Scientist: What is the target, and where does the binder sit on it?

Colleague: It is a LexA family protein from Bacilli, possibly a single domain. A 65-residue minibinder is modelled against a site made of strands and loops. All structures and binding outcomes here are computational estimates, and none has been measured.

Scientist: The target sequence is: MPTNIIYPLGDNFERISIPLIGEIACGDPITAEENIEGYVEEIFEKPVPKGNLFALRCKGKSMEPTIHDGSIVTIREQPTVEDGEIAAVLVDGNNEATLKRVKHQGNLIMLMPDNKEFDPIILDKDNPGRIVGKAVHVSWSIK

Our first working design is: RNPPRWVFVASEFEKDGYTYYVAFDWKEDVFVIIEVDPDYEYVYLDEEFDTQEEAEAFVLENLIN

The two are predicted to dock like this:
Amino acid sequence: MPTNIIYPLGDNFERISIPLIGEIACGDPITAEENIEGYVEEIFEKPVPKGNLFALRCKGKSMEPTIHDGSIVTIREQPTVEDGEIAAVLVDGNNEATLKRVKHQGNLIMLMPDNKEFDPIILDKDNPGRIVGKAVHVSWSIK
Amino acid sequence: RNPPRWVFVASEFEKDGYTYYVAFDWKEDVFVIIEVDPDYEYVYLDEEFDTQEEAEAFVLENLIN
């Protein structure tokens, strides 16, 4: 008899495959095949987040302690987020999205790191950015 | 899919599960309208406006009246 037991997925959960996105080529849709580095399997308690989902790997420590370096973060595509939410943002001149808390201030957008050792990024006409989605889930392995 | 715009959202309107954002395009210097359906699918509407007030009037008169 096998020593390993494979348990079924619970009725209130759903497994979904989410494209893991690396660099986003200029002008591409986020999930264009050339941007996809692979797929991650995620298990969500129902209801599964609505919308178009993609994943990013967090690089760096600017969102610690909330999001650890190397974490997989699920993003829902949307054109804006509310103040205090974490967004994936493309800053002009960069081809990888960054993760920051958003604060709207007049006609500026402040990208706030949770880690106070890092400086905010200011988006304005001279340094534009594009919110590509809202962070809705994070996972990482405890080491 | 149309090329994405580099926008900040200036105002928001809702009707029947749809959300309409009036947004300023930093690169083109125009106001545009983003229509978001209940499933978070969105499009940039074709109209462009010189002022926020003109874009908002369009929403009120044509989209959520």
């Amino acid at each position: 008899m096998p020593t390993n037991i494979i348990y079924p997925l619970g009725d209130n959960f759903e497994r979904i495959s989410i494209p893991l996105i690396g660099e986003i080529a200029c002008g591409d849709p986020i999930t264009a095949e050339e941007n996809i580095e692979g797929y991650v399997e995620e298990i969500f308690e129902k209801p599964v987040p609505k919308g178009n989902l993609f994943a990013l790997r967090c690089k760096g420590k600017s969102m610690e302690p909330t999001i650890h370096d190397g974490s997989i973060v699920t993003i829902r595509e949307q054109p804006t987020v509310e103040d205090g939410e974490i967004a994936a943002v493309l800053v002009d001149g960069n081809n990888e999205a960054t993760l920051k808390r958003v604060k709207h201030q007049g006609n500026l957008i402040m990208l706030m790191p949770d880690n106070k050792e890092f400086d905010p990024i200011i988006l304005d006409k001279d340094n534009p950015g594009r919110i590509v989605g809202k962070a809705v889930h994070v996972s990482w392995s405890i080491k | 899919r149309n090329p994405p715009r580099w926008v900040f959202v200036a105002s928001e309107f809702e009707k029947d599960g749809y959300t309409y954002y009036v947004a300023f395009d930093w690169k083109e210097d125009v106001f545009v309208i983003i229509e978001v359906d209940p499933d978070y699918e969105y499009v940039y509407l074709d109209e462009e406006f010189d002022t926020q007030e003109e874009a908002e009037a369009f929403v009120l008169e044509n989209l959520i009246n």

Is Y21Q predicted to make it a weaker binder?

Colleague: Yes, weaker. Tyr21, on the binder's second strand, rests against target Pro79 and Thr80. With glutamine no reliable bound arrangement emerges, perhaps because a flexible amide cannot replace the phenol ring.

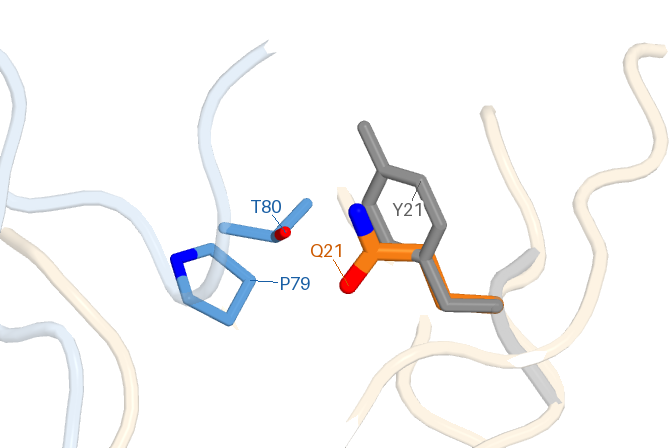
Y21Q laid onto the earlier design's pose, with the old side chain gray, the new one orange, and target Pro79 and Thr80 blue. Each close-up shows one of several predicted models, with close polar atoms joined by dashes; the description keeps to bonds found in a majority of the models.

Scientist: What happens to binding if we go with D39W?

Colleague: Predicted binding gets weaker. Asp39, in a binder loop, only grazes target Lys50 and Gly51, and the tryptophan design cannot be placed with confidence. Added bulk or the loss of negative charge near the lysine could be responsible.

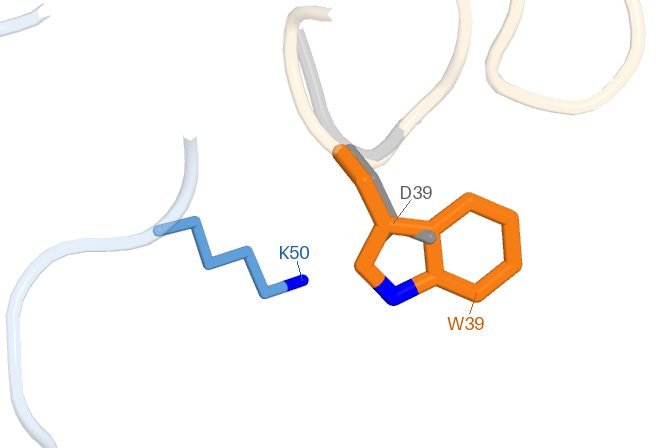
D39W with target Lys50.

Scientist: For V9N, which way does binding move, if at all?

Colleague: Downward, in the prediction. Val9, on the binder's first strand, lies against target Thr80. Asparagine leaves the pose uncertain, and its polar amide may be a poor partner for threonine's methyl group.

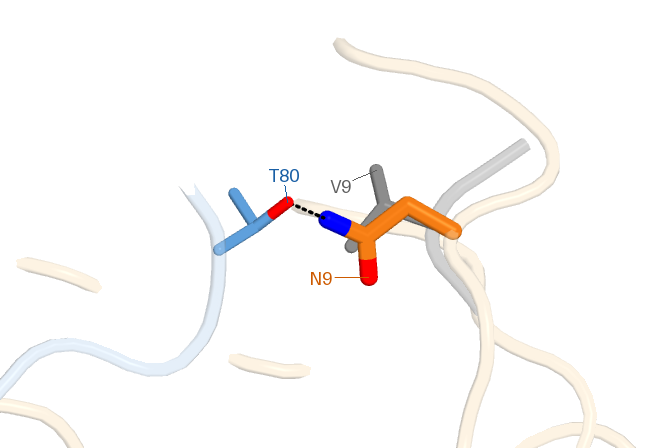
V9N with target Thr80.

Scientist: If the D39E design were made, would it lose grip?

Colleague: Yes, its grip is expected to loosen. Glutamate keeps the charge that aspartate holds near target Lys50, yet gives no dependable pose. Since tryptophan also does worse, this binder loop may prefer aspartate's short reach.

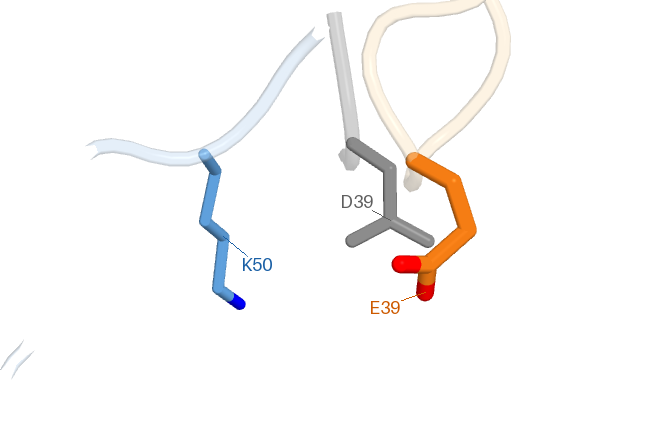
D39E with target Lys50.

Scientist: Does Y40S weaken binding?

Colleague: Yes, predicted binding is far weaker. Tyr40, on the binder's fourth strand, leans on target Lys50 and Arg76, whose long side chains can lie along an aromatic ring. Serine is probably too small to supply that surface, and its complex is uncertain.

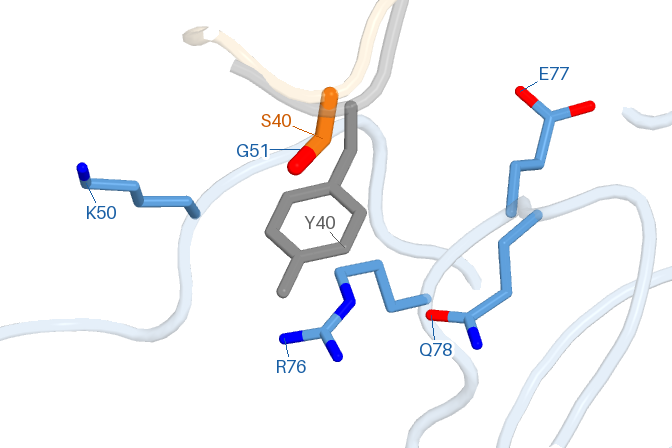
Y40S laid onto the earlier design's pose, with target Lys50, Gly51, Arg76, Glu77 and Gln78.

Scientist: What happens with R5E?

Colleague: Nothing much; computed binding is roughly unchanged. Arg5, in a binder loop, brushes target Arg130, while glutamate brushes both it and Cys26. Elsewhere, binder Pro4, Lys27 and Tyr42 lose their respective contacts with target Arg130, Asp92 and Gln78, which may offset any benefit from reversing the charge. We keep Arg5.

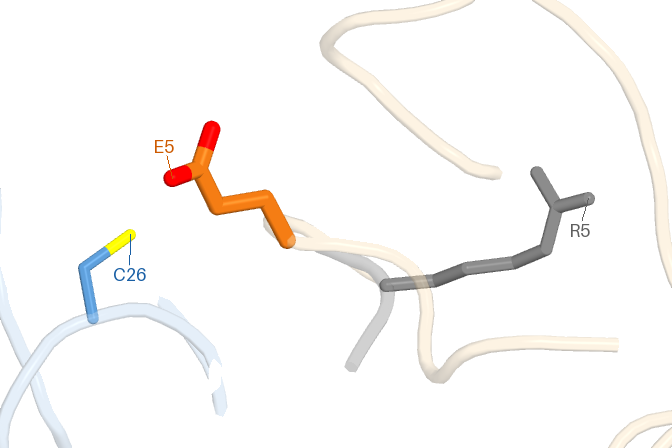
R5E with target Cys26.

Scientist: For W26L, what is the direction of any change?

Colleague: Downward: modelled binding deteriorates. Trp26, in a binder loop, spreads across target Ile109, Leu123, Asp124, Lys125, Pro128 and Gly129. Leucine yields no convincing pose; although hydrophobic, it probably cannot cover that broad patch.

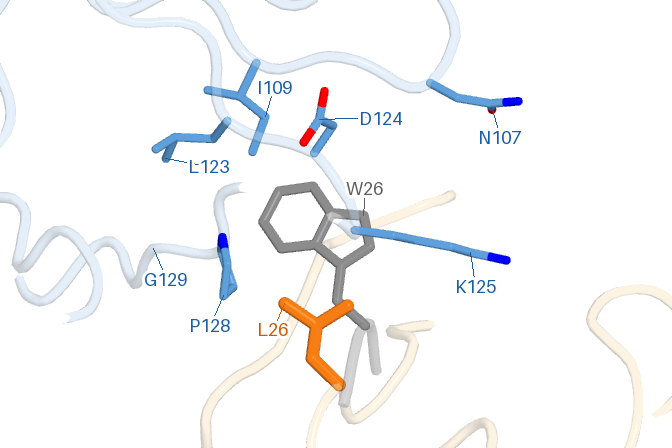
W26L with the target patch around Ile109, Leu123 and Pro128.

Scientist: Would a Y21F design lose its hold on the target?

Colleague: Yes, its predicted hold loosens. Phenylalanine retains the ring that meets target Pro79 and Thr80, but its placement is unreliable. Taken with glutamine, this suggests that ring and hydroxyl both matter, though the contacts do not explain the hydroxyl's role.

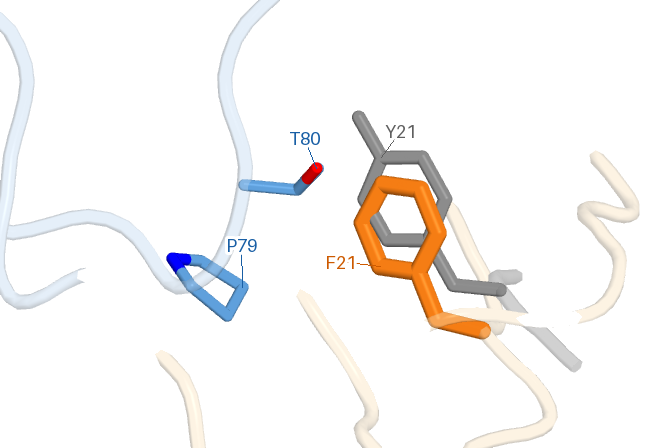
Y21F with target Pro79 and Thr80.

Scientist: Does P38Q make this a weaker binder?

Colleague: Yes, it is predicted to be weaker. Binder Pro38 only skims target Lys50, so direct contact hardly explains why glutamine leaves the complex in doubt. Proline restricts the backbone and may shape the loop leading into the fourth strand.

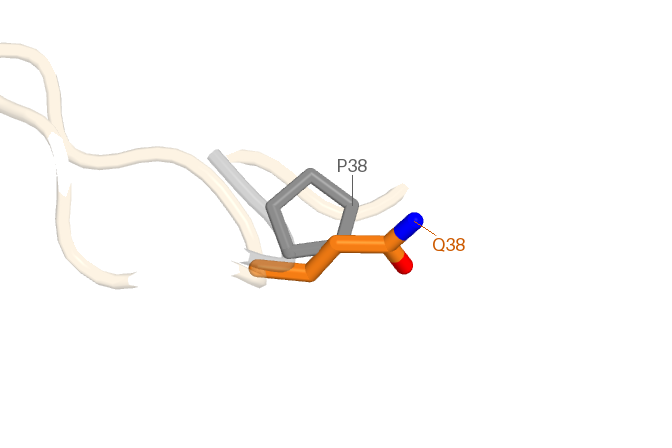
P38Q, with no target residue close enough to be drawn.

Scientist: What happens to binding with W26N?

Colleague: It is computed to weaken, with no trustworthy pose. Small, polar asparagine seems ill suited to replace the indole ring against target Ile109, Leu123 and Pro128. The working design is still the starting sequence.

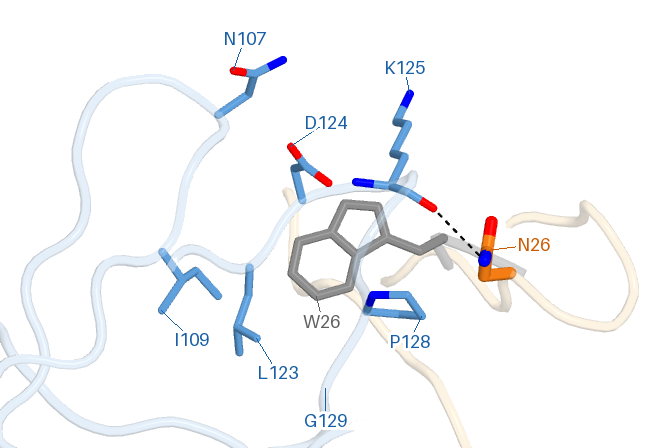
W26N with the target patch around Ile109, Leu123 and Pro128.

Scientist: For F8V, which way does binding go, if either?

Colleague: Upward: predicted binding improves. On the binder's first strand, valine meets target Asn107 and Ile109, as phenylalanine does. Meanwhile binder Tyr21 loses target Pro79, and binder Trp26 loses target Gly129, so the contacts do not explain the gain. A compact, beta-branched residue may simply suit this strand better. F8V joins the working design.

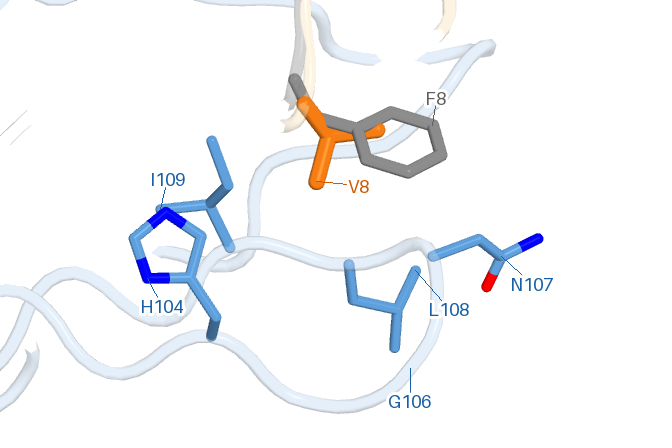
F8V with target His104, Gly106, Asn107, Leu108 and Ile109.

Scientist: If Y42V were added, would the binder lose grip?

Colleague: Yes, its expected grip loosens greatly. Tyr42, on the binder's fourth strand, sits against target Gln78 and Pro79. Valine gives no credible pose and probably lacks the ring's reach, however well it suits a strand. We keep Tyr42.

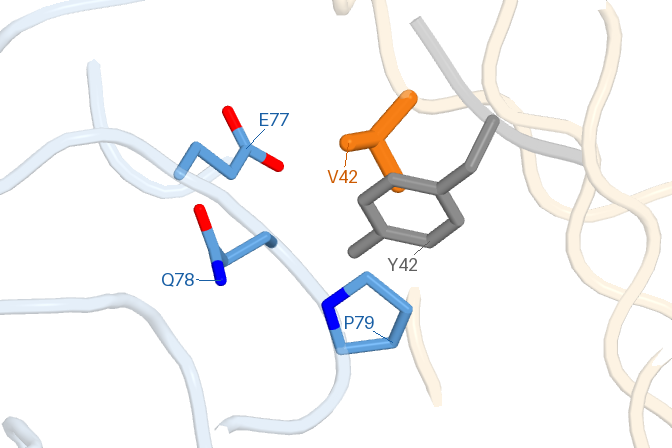
Y42V with target Glu77, Gln78 and Pro79.

Scientist: Does E41F make the binder weaker?

Colleague: No, stronger, according to the prediction. Glu41, on the binder's fourth strand, hydrogen-bonds to target Asn52. Phenylalanine instead lies against both Gly51 and Asn52, and binder Asp39 gains a salt bridge to target Lys50. Glycine leaves the backbone accessible, which plausibly suits a flat ring. E41F is carried forward with F8V.

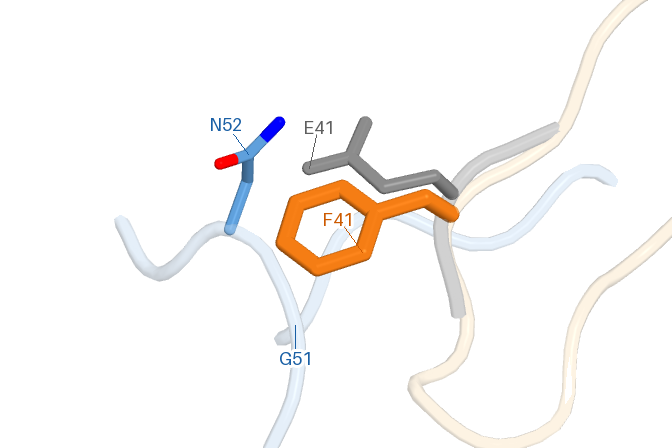
E41F with target Gly51 and Asn52.

Scientist: What happens if we go with E12D?

Colleague: Nothing really; predicted binding stays about the same. Glu12, on the binder's first strand, is near the like charge of target Glu82. The shorter aspartate makes no lasting target contact, and the absence of a gain suggests that any repulsion is minor. Glu12 stays.

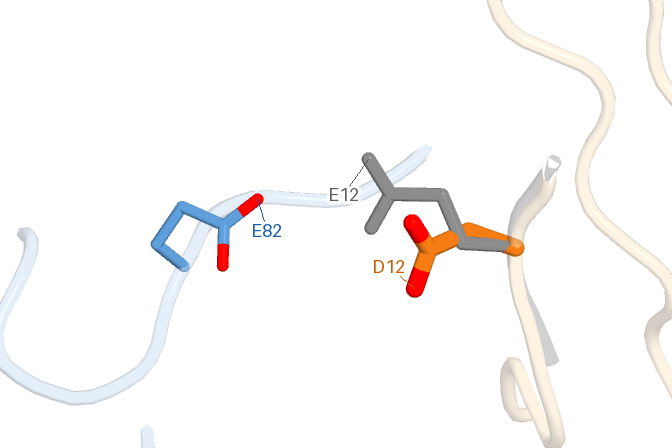
E12D with target Glu82.

Scientist: For P4E, what is the direction of any change in binding?

Colleague: Upward: computed binding improves. Pro4, in a binder loop, rests on target Arg130. Glutamate preserves that packing, adds a salt bridge to the arginine and hydrogen-bonds to the backbone of target Gly27. Binder Tyr42 also gains contact with target Glu77. Having both a positive charge and a backbone donor within reach likely favors the carboxylate. P4E enters the working design.

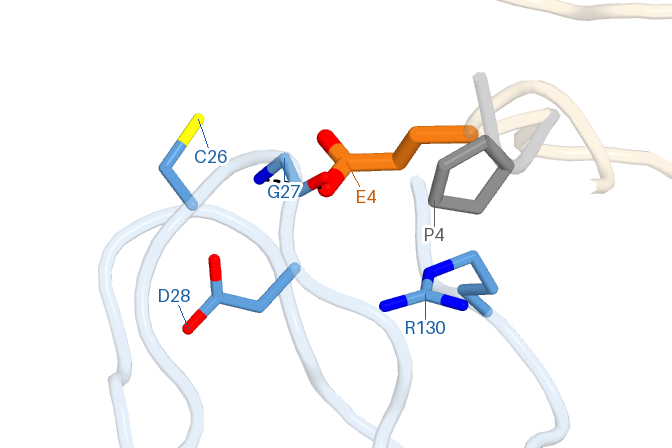
P4E with target Cys26, Gly27, Asp28 and Arg130.

Scientist: Would a W26M design lose grip on the target?

Colleague: Yes, its predicted grip is much looser. Methionine still reaches target Ile109, Leu123, Asp124 and Pro128, but gives up Lys125 and Gly129. Binder Lys27 picks up target Pro128, while binder Tyr40 loses target Gln78. Like leucine and asparagine, methionine apparently cannot reproduce tryptophan's broad, rigid face. We keep Trp26.

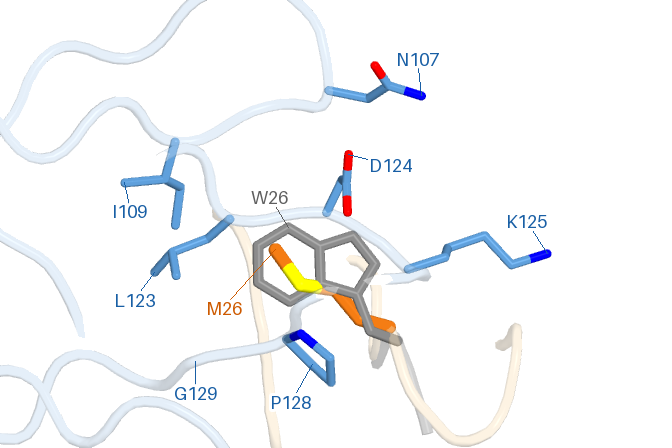
W26M with the target patch around Ile109, Leu123, Lys125 and Gly129.

Scientist: Which design is best overall?

Colleague: P4E/F8V/E41F, which has a confidently modelled interface and is predicted to bind far better than the start. Its sequence is: RNPERWVVVASEFEKDGYTYYVAFDWKEDVFVIIEVDPDYFYVYLDEEFDTQEEAEAFVLENLIN

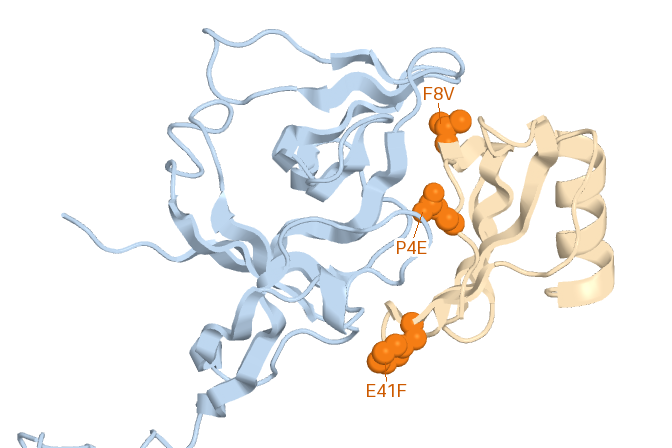
The whole final complex, with the target pale blue, the binder pale orange and the P4E/F8V/E41F side chains as orange spheres.

Scientist: So what does this target want from a binder?

Colleague: The predictions favor aromatic faces on two patches. Binder Trp26 covers the target surface around Ile109, Leu123 and Pro128, alongside binder Trp6, which no design varies. On the other patch, binder Tyr40, Phe41 and Tyr42 cover target Gly51, Asn52 and Arg76 through Pro79, while binder Tyr21 and Val9 meet target Thr80. Bigger is not always better, since valine outranks phenylalanine at binder position 8.

Around these patches, the predictions favor complementary charges: binder Glu4 with target Arg130, and binder Asp39 with target Lys50. Binder Lys27 and Asp29 also pair with target Asp92 and Lys125, though no substitution tests them. On the binder, the predictions argue against shrinking Trp26, Tyr40 or Tyr42, putting an amide at position 9, or replacing Pro38. Even conservative substitutions such as Y21F and D39E carry a predicted cost.